Mutating a minibinder against a gamma carbonic anhydrase family protein

The target is a gamma carbonic anhydrase family protein from Peptostreptococcaceae.

Target sequence: MIKSFCGIEPQIEESVYVSESADIIGKVKIGKNSSVWYNAVVRGDDEEIIIGENTNIQDGSVLHGEEKTIIGNNVTVGHRAIVHGAKIGDNSLIGMGAIVLDGAEIGEHCLVGAGALVTSNKKFEDGMLIIGSPAKAIRPLTDEEKKNLEKSADLYVKTAEEHK

Starting binder: SELTDEEITEQFYNVADLYKVYRDRNGKESFEAKQLFITMEGYAEYMEDINKEIAEEFLKVLKELS

Structure prediction before any mutation:
């Protein structure tokens, strides 16, 4: 469901796919061609949540936080991930089951590995492979690996059309 | 702060189990399988600085699964 909170309605671009079982509440902005998948929760009842363009919030994922949650363009937020008060740069991928906590900043073109825990206020440069619980940057991604992250986001733009 | 050999090993094999599921269901070329494989490679590289023998075991697993 899409619901206002304290008189503030989500601002969702017309092209966005929102699944029937997703919940989007309050101070939320979602850019063009993004998608919010089944049982995902985007709850902007404390701080604002901003989602860019061509970004997918996959099934069962949670966006919330006591700080602003800012997701860039062409980002994939994998199944059952949590982004809580953090900033995710453009073209990054948050692996399934990963948790990114308040004040964390993930650069552009980063891969946060499945199940990783990015603890509060951690900051990672552009183009890094970030893994572990707690998470650590291990190495730069190769150019091919970065391109694969972009293709993931592009695929979800097309897949969302099929679910409309 | 730093993960132990045991913690890295547990996390590597957890990702490996998940990789096998996506590989078998969706194929090696699926985006989920690819990112999981890269994540496994990351754990092998992480272990290399801690225990080179265990890192070599991880590399063997990666070769078998590739």
């Amino acid at each position: 469901m899409i619901k206002s909170f304290c008189g503030i309605e989500p601002q969702i671009e017309e092209s966005v796919y929102v699944s029937e079982s997703a919940d989007i509440i309050g101070k939320v902005k979602i850019g063009k061609n993004s998608s919010v998948w089944y049982n995902a929760v985007v709850r902007g009842d404390d701080e604002e949540i901003i989602i860019g363009e061509n970004t997918n919030i996959q099934d069962g994922s949670v966006l919330h936080g006591e700080e602003k949650t800012i997701i860039g363009n062409n980002v994939t937020v994998g199944h059952r991930a949590i982004v809580h008060g953090a900033k995710i740069g453009d073209n990054s991928l948050i692996g399934m089951g990963a948790i990114v906590l308040d004040g964390a900043e993930i650069g552009e073109h980063c891969l946060v590995g499945a199940g990783a825990l990015v603890t509060s206020n951690k900051k990672f440069e552009d183009g890094m492979l970030i893994i572990g619980s707690p998470a650590k940057a291990i190495r730069p991604l190769t150019d091919e690996e970065k391109k694969n992250l972009e293709k993931s986001a592009d695929l979800y733009v097309k897949t969302a059309e099929e679910h409309k | 702060s730093e993960l132990t050999d045991e913690e890295i090993t547990e996390q590597f094999y957890n990702v490996a189990d998940l990789y096998k599921v996506y590989r078998d269901r969706n194929g090696k070329e699926s985006f989920e399988a690819k990112q999981l494989f890269i994540t496994m490679e990351g754990y092998a590289e992480y272990m290399e600085d801690i225990n080179k023998e265990i890192a070599e075991e991880f590399l063997k697993v990666l070769k078998e699964l590739s």

All structures and binding effects described here are computed predictions, and none is an experimental measurement.

Once Gly42Asp is in the starting binder, our first reference, predicted affinity is far lower. Gly42, in helix 2, just grazes the target's Leu129, Ile131 and Ile138, and the mutant has no reliable bound model. A carboxylate probably finds neither room nor a polar partner against these hydrophobic strand residues.

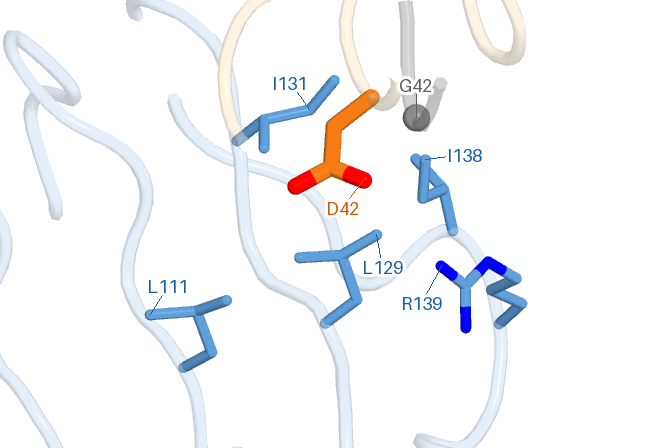
Gly42Asp near target Leu129, Ile131 and Ile138, with the old side chain in gray, the new one in orange and target residues in blue. Each close-up shows one of several predicted models, with close polar atoms joined by dashes; the description keeps to bonds found in a majority of the models.

Predicted binding by the Gln11Glu variant trails that of the reference. This helix 1 residue keeps its hydrogen bond to the backbone of target Ser133 and adds packing on Gly132, but binder Tyr46 loses contact with target Ile131 and Lys136. That indirect loss may outweigh the local gain.

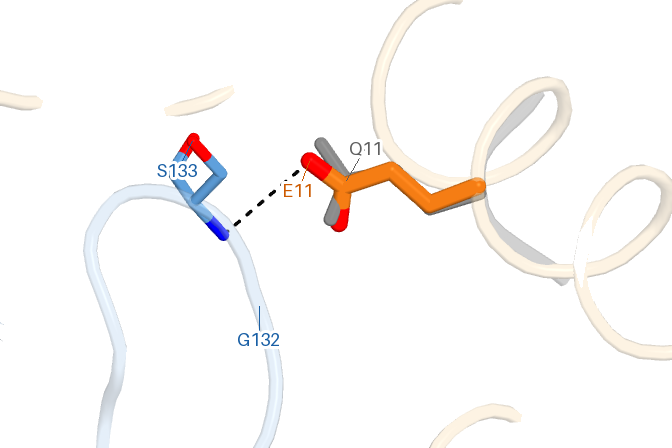
Gln11Glu beside target Gly132 and Ser133.

Taken together, Tyr22Asn + Thr39Ile appear to disfavor binding strongly in the model. Tyr22 in helix 1 had rested on target Met96, and Thr39 in helix 2 on Gly113; now no placement of the binder can be trusted. Losing the ring's cover over methionine, crowding the glycine, or both could be responsible.

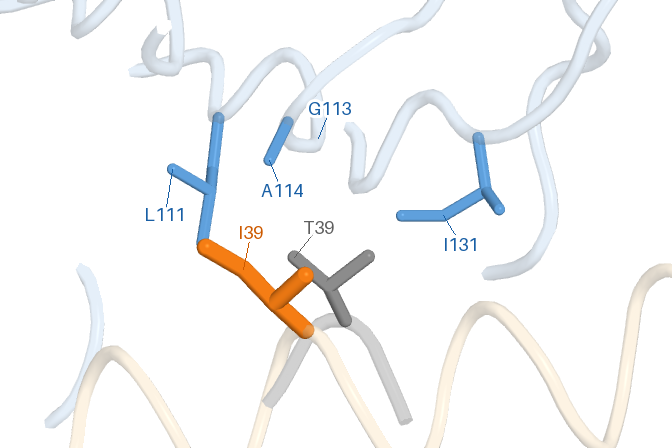
Thr39Ile near target Gly113, Ala114 and Ile131.

With Glu41Asp in helix 2, computed affinity drops. The glutamate sits near target Glu145, a like charge, and the shorter aspartate instead forms a salt bridge with Arg139, against which binder Glu45 now also packs. That looks attractive, but binder Tyr46 again comes off target Ile131, and the better electrostatics may not pay for the lost packing.

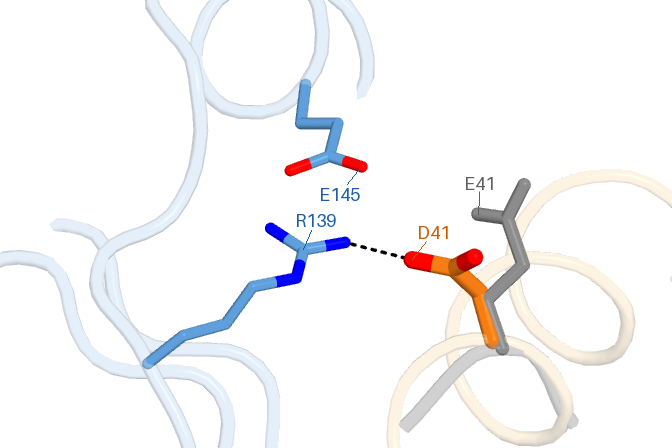
Glu41Asp with target Arg139 and Glu145.

The Leu18Val + Glu45Gln variant is predicted to bind about as well as the reference, which stays unchanged. Valine in helix 1 hardly reaches target Met96, where leucine packed, and glutamine in helix 2 turns the salt bridge with target Arg139 into a hydrogen bond. Neither original contact seems essential in its exact form.

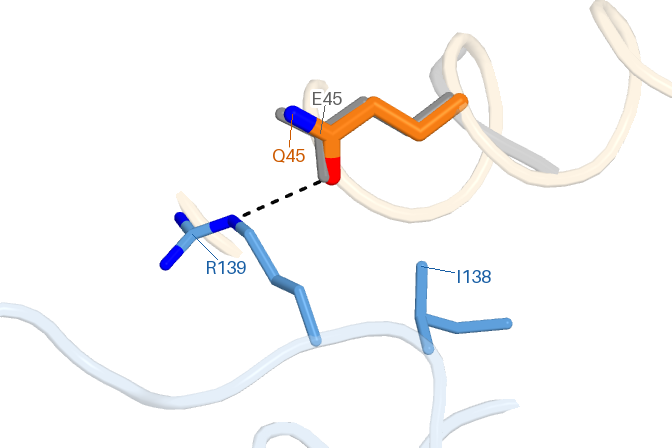
Glu45Gln beside target Ile138 and Arg139.

Taken on its own, Lys34Ile is predicted to favor binding, and this variant becomes the reference. The lysine in helix 2 only brushes Asn148 on the target's helix, whereas isoleucine packs against it. A compact, branched side chain probably offers a firmer surface than a flexible, charged one.

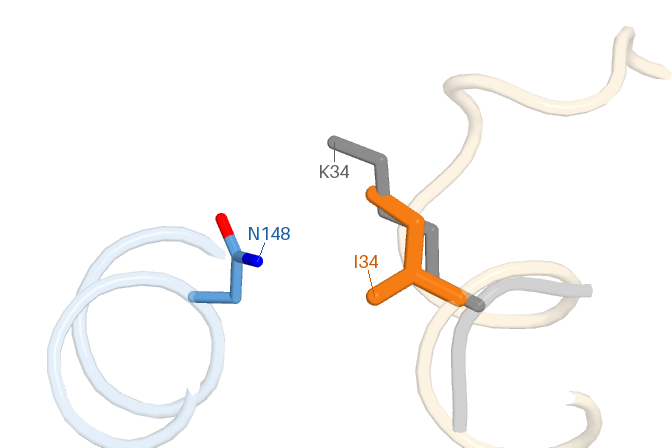
Lys34Ile beside target Asn148.

Once Phe31Pro + Met47Arg are introduced into helix 2, modelled affinity is lower. Phenylalanine lay across target Lys151, Ser152 and Leu155, while proline retains only Ser152. Residue 47 has no lasting target contact in either form. Elsewhere, binder Leu3 gains packing on target Ser133, but binder Gln35 leaves Leu111 and Tyr46 leaves Ile131. The losses are spread out, and we cannot assign them to one mutation.

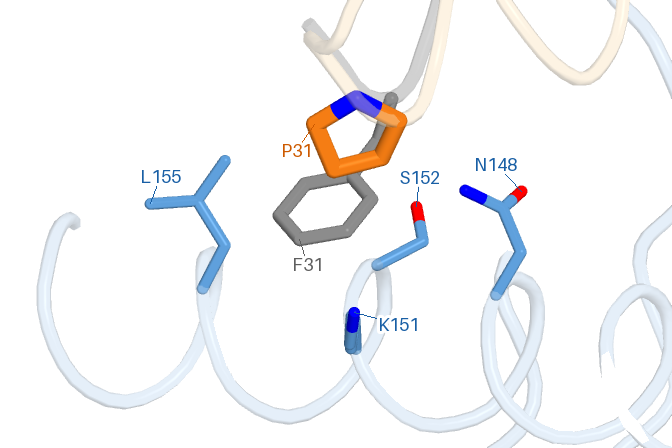
Phe31Pro facing target Lys151, Ser152 and Leu155.

Predicted binding by the Glu2Asp + Ile8Leu + Gln35Ser + Lys52Pro variant surpasses that of the reference, and all four mutations are carried forward. In the N-terminal loop, Asp2 forms a salt bridge with target Lys136, which Glu2 scarcely touches in the outgoing reference. Ser35 in helix 2 keeps glutamine's packing on target Leu111 but gives up Leu93. Residues 8 and 52, in helices 1 and 3, make no persistent target contact. The salt bridge is a plausible contributor, although its effect is not isolated.

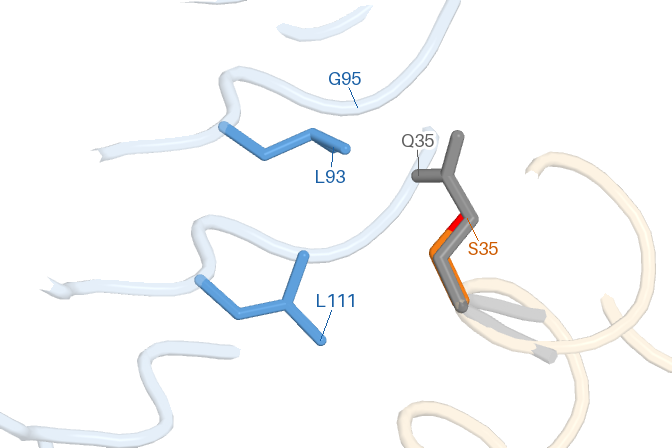
Gln35Ser near target Leu93 and Leu111.

As a pair, Leu3Met + Phe31Pro appear to favor binding in the model, giving a new reference. Loop residue 3 shifts from target Pro134 to Gly132. Where Phe31 had been packing on target Ser152 and Leu155, proline touches both, adds Lys151 and makes a backbone hydrogen bond to Asn148. Binder Ser35 also hydrogen-bonds to Asn148, while binder Gln11 loses its bond to Ser133. Proline often suits the start of a helix, and its different showing here may reflect the smaller neighbor at 35 or the different accompanying mutation.

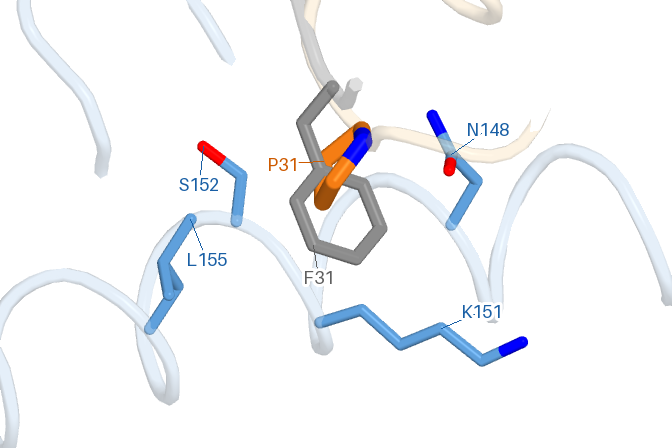
Phe31Pro with target Asn148, Lys151, Ser152 and Leu155.

With Glu32Asp in the sequence, expected affinity is essentially unchanged, and the reference stands. This helix 2 residue trades glancing contact with target Leu155 and Tyr156 for equally faint contact with Ser152, so there seems little to gain or lose by shortening it.

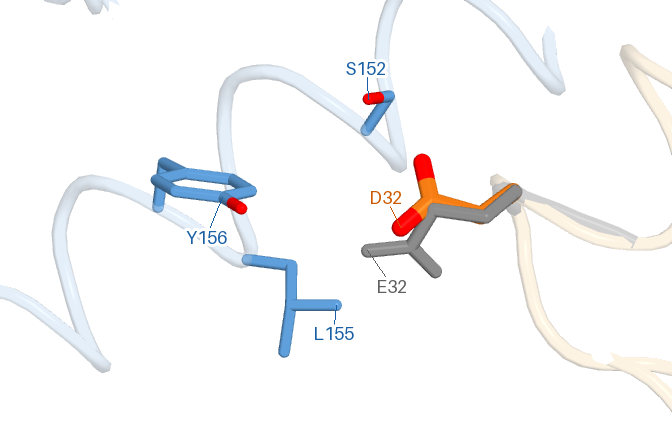
Glu32Asp near target Ser152, Leu155 and Tyr156.

Modelled binding by the Glu45Gly + Tyr46Glu variant falls short of the reference. Glycine removes the salt bridge to target Arg139 and may loosen helix 2. The Tyr46 ring had spanned target Ile131, Lys136 and Ile138, whereas glutamate packs only on Ile138. Either loss could account for the decline.

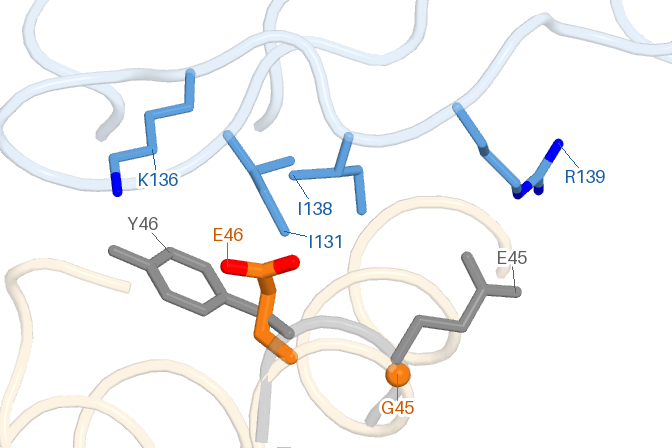
Glu45Gly + Tyr46Glu facing target Ile131, Lys136, Ile138 and Arg139.

By itself, Glu45Asp is predicted to be binding-neutral, and it is not kept. The shorter acid still makes the salt bridge with target Arg139. Along with the earlier glutamine, this suggests that the position accepts several polar partners for the arginine.

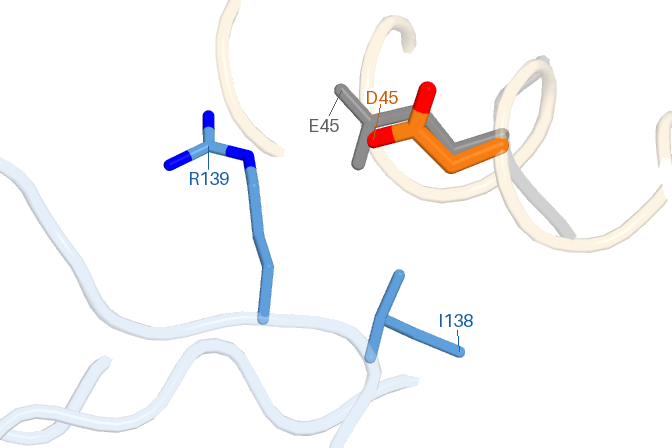
Glu45Asp beside target Ile138 and Arg139.

Once Tyr43Val is in place, predicted affinity falls steeply. This helix 2 tyrosine packs on target Ile131 and Gly132 and hydrogen-bonds to the Gly132 backbone. Valine, short and without a hydroxyl, only skims Ile131. Binder Gln11 picks up a hydrogen bond to the backbone of target Ala114, apparently poor compensation.

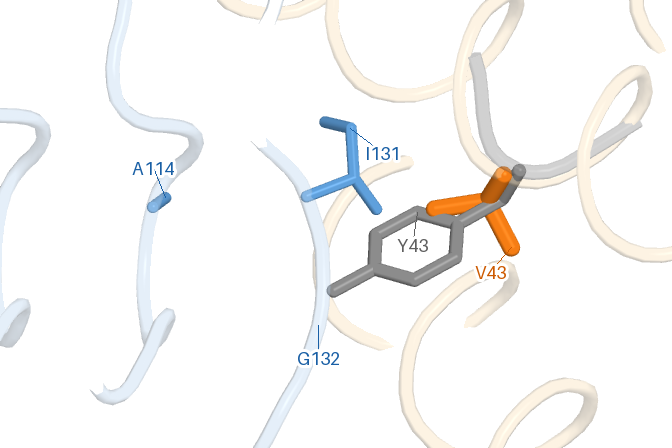
Tyr43Val near target Ala114, Ile131 and Gly132.

The Asp2Asn + Met3Phe + Glu32Arg + Ile38Phe variant lags far behind the reference in predicted binding, and yields no dependable complex. The mutations remove the charge that paired with target Lys136, put a ring where methionine met Gly132, reverse a peripheral charge near Leu155, and enlarge the helix 2 residue nestled against target Leu111, Leu129 and Glu145. Crowding at 38 is a reasonable suspect, but the effects cannot be separated.

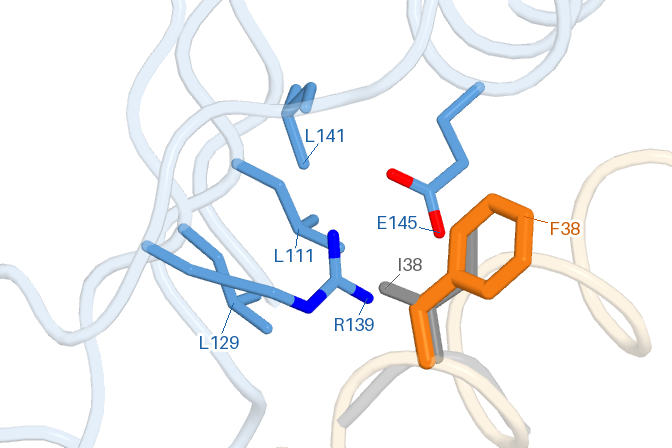
Ile38Phe among target Leu111, Leu129 and Glu145.

Together, Tyr43His + Tyr46Arg appear to disfavor binding heavily in the model. His43 still packs on target Ile131 but loses both the packing and the hydrogen bond at Gly132. Arg46 retains tyrosine's packing partners and adds hydrogen bonds to the backbones of target Ile131 and Pro134, yet brings a positive charge close to Lys136. Repulsion and the lost grip on Gly132 could both contribute.

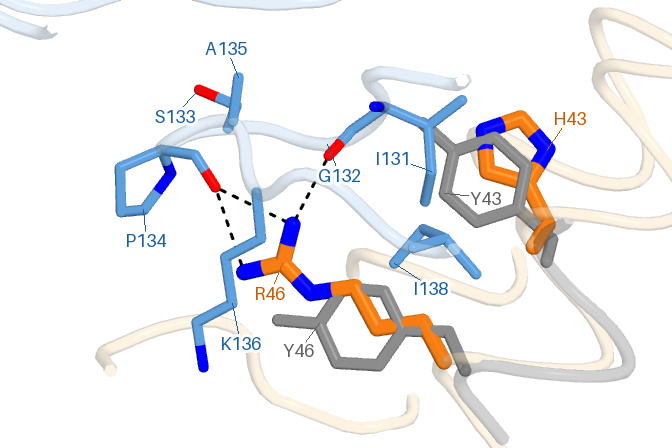
Tyr43His + Tyr46Arg with target Ile131, Gly132, Pro134 and Lys136.

With Ile34Val + Leu36Ile + Thr39Ser + Tyr46Arg, all in helix 2, computed affinity is much lower. Val34 still packs on target Asn148, residue 36 loses a faint touch on Ala114, and Ser39 only brushes Gly113 and its surroundings, where threonine packed. Arg46 makes the same backbone hydrogen bonds as before, no longer packs on target Ile131, and again sits by Lys136. Its presence in two poor variants casts suspicion on it, though it is never tested alone.

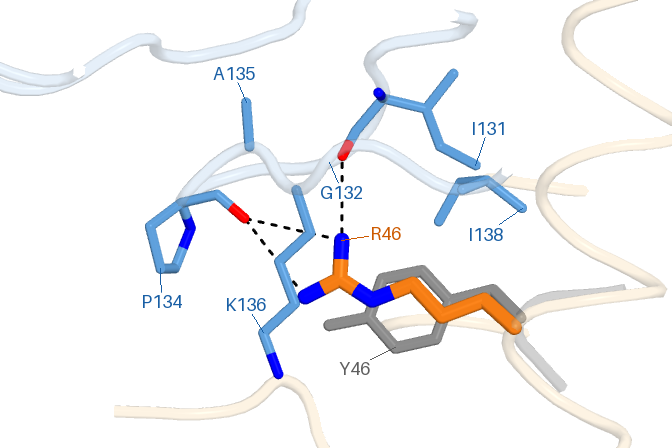
Tyr46Arg near target Ile131, Pro134, Lys136 and Ile138.

Predicted binding by the Ser35Phe variant resembles that of the reference, so serine stays. Serine packs on target Leu111 and hydrogen-bonds to Asn148; the ring instead spreads over Leu93, Leu111, Asn148, Leu149 and Ser152, and binder Glu32 gains packing on target Met96. However, binder Pro31 loses its hydrogen bond to Asn148 and its packing on Lys151 and Ser152. The gains and losses seem to cancel.

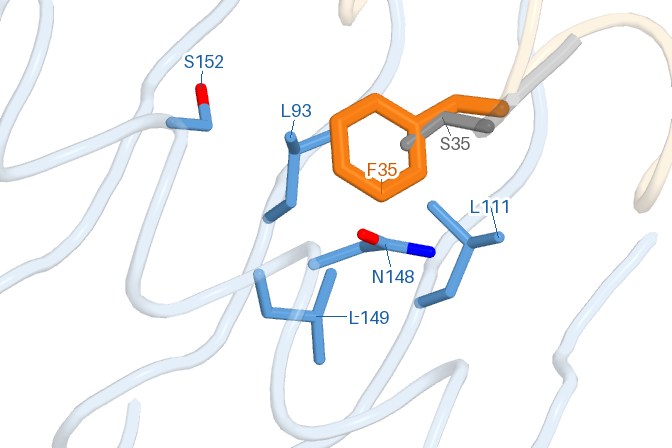
Ser35Phe among target Leu93, Leu111, Asn148, Leu149 and Ser152.

The best design therefore comes from the Leu3Met + Phe31Pro step and carries Glu2Asp + Leu3Met + Ile8Leu + Phe31Pro + Lys34Ile + Gln35Ser + Lys52Pro. Its interface is modelled with confidence, and it is predicted to bind far better than the starting binder.

Final binder: SDMTDEELTEQFYNVADLYKVYRDRNGKESPEAISLFITMEGYAEYMEDINPEIAEEFLKVLKELS

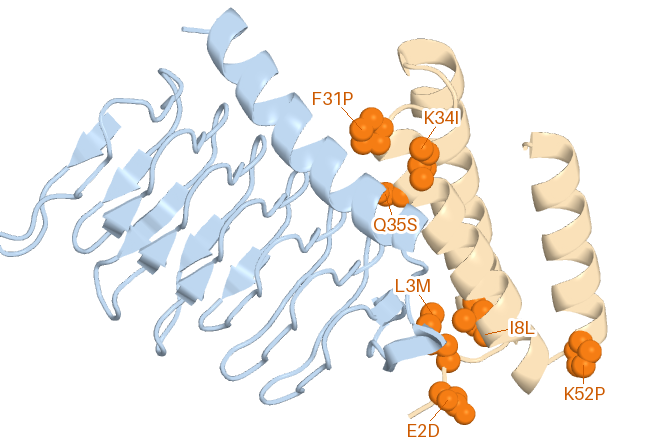
The whole final complex, with the target in pale blue, the binder in pale orange and side chains that differ from the start as orange spheres.

The predictions favor a binder whose helix 2 fits closely against the target's hydrophobic strands. The clearest preferences are for glycine over aspartate at binder position 42, and for a tyrosine at 43 that covers target Ile131 and bonds to the Gly132 backbone. Ile38 on target Leu111 and Leu129, Thr39 on Gly113, Tyr46 across Ile131, Lys136 and Ile138, and Tyr22 on Met96 also look worth keeping, although each was changed only in combination.

Against the target's helix, the models favor isoleucine at binder position 34, packing on Asn148, and accommodate Pro31 alongside Ser35, where phenylalanine does about as well as serine. Around the edge, they support an acid at binder position 2 for target Lys136, Met3 against Gly132, and an acid or amide at 45 for Arg139. They argue against charge at 42, shorter side chains at 43, probably a positive charge beside target Lys136, and mutations such as Gln11Glu or Glu41Asp that gain a local contact while binder Tyr46 slips off target Ile131.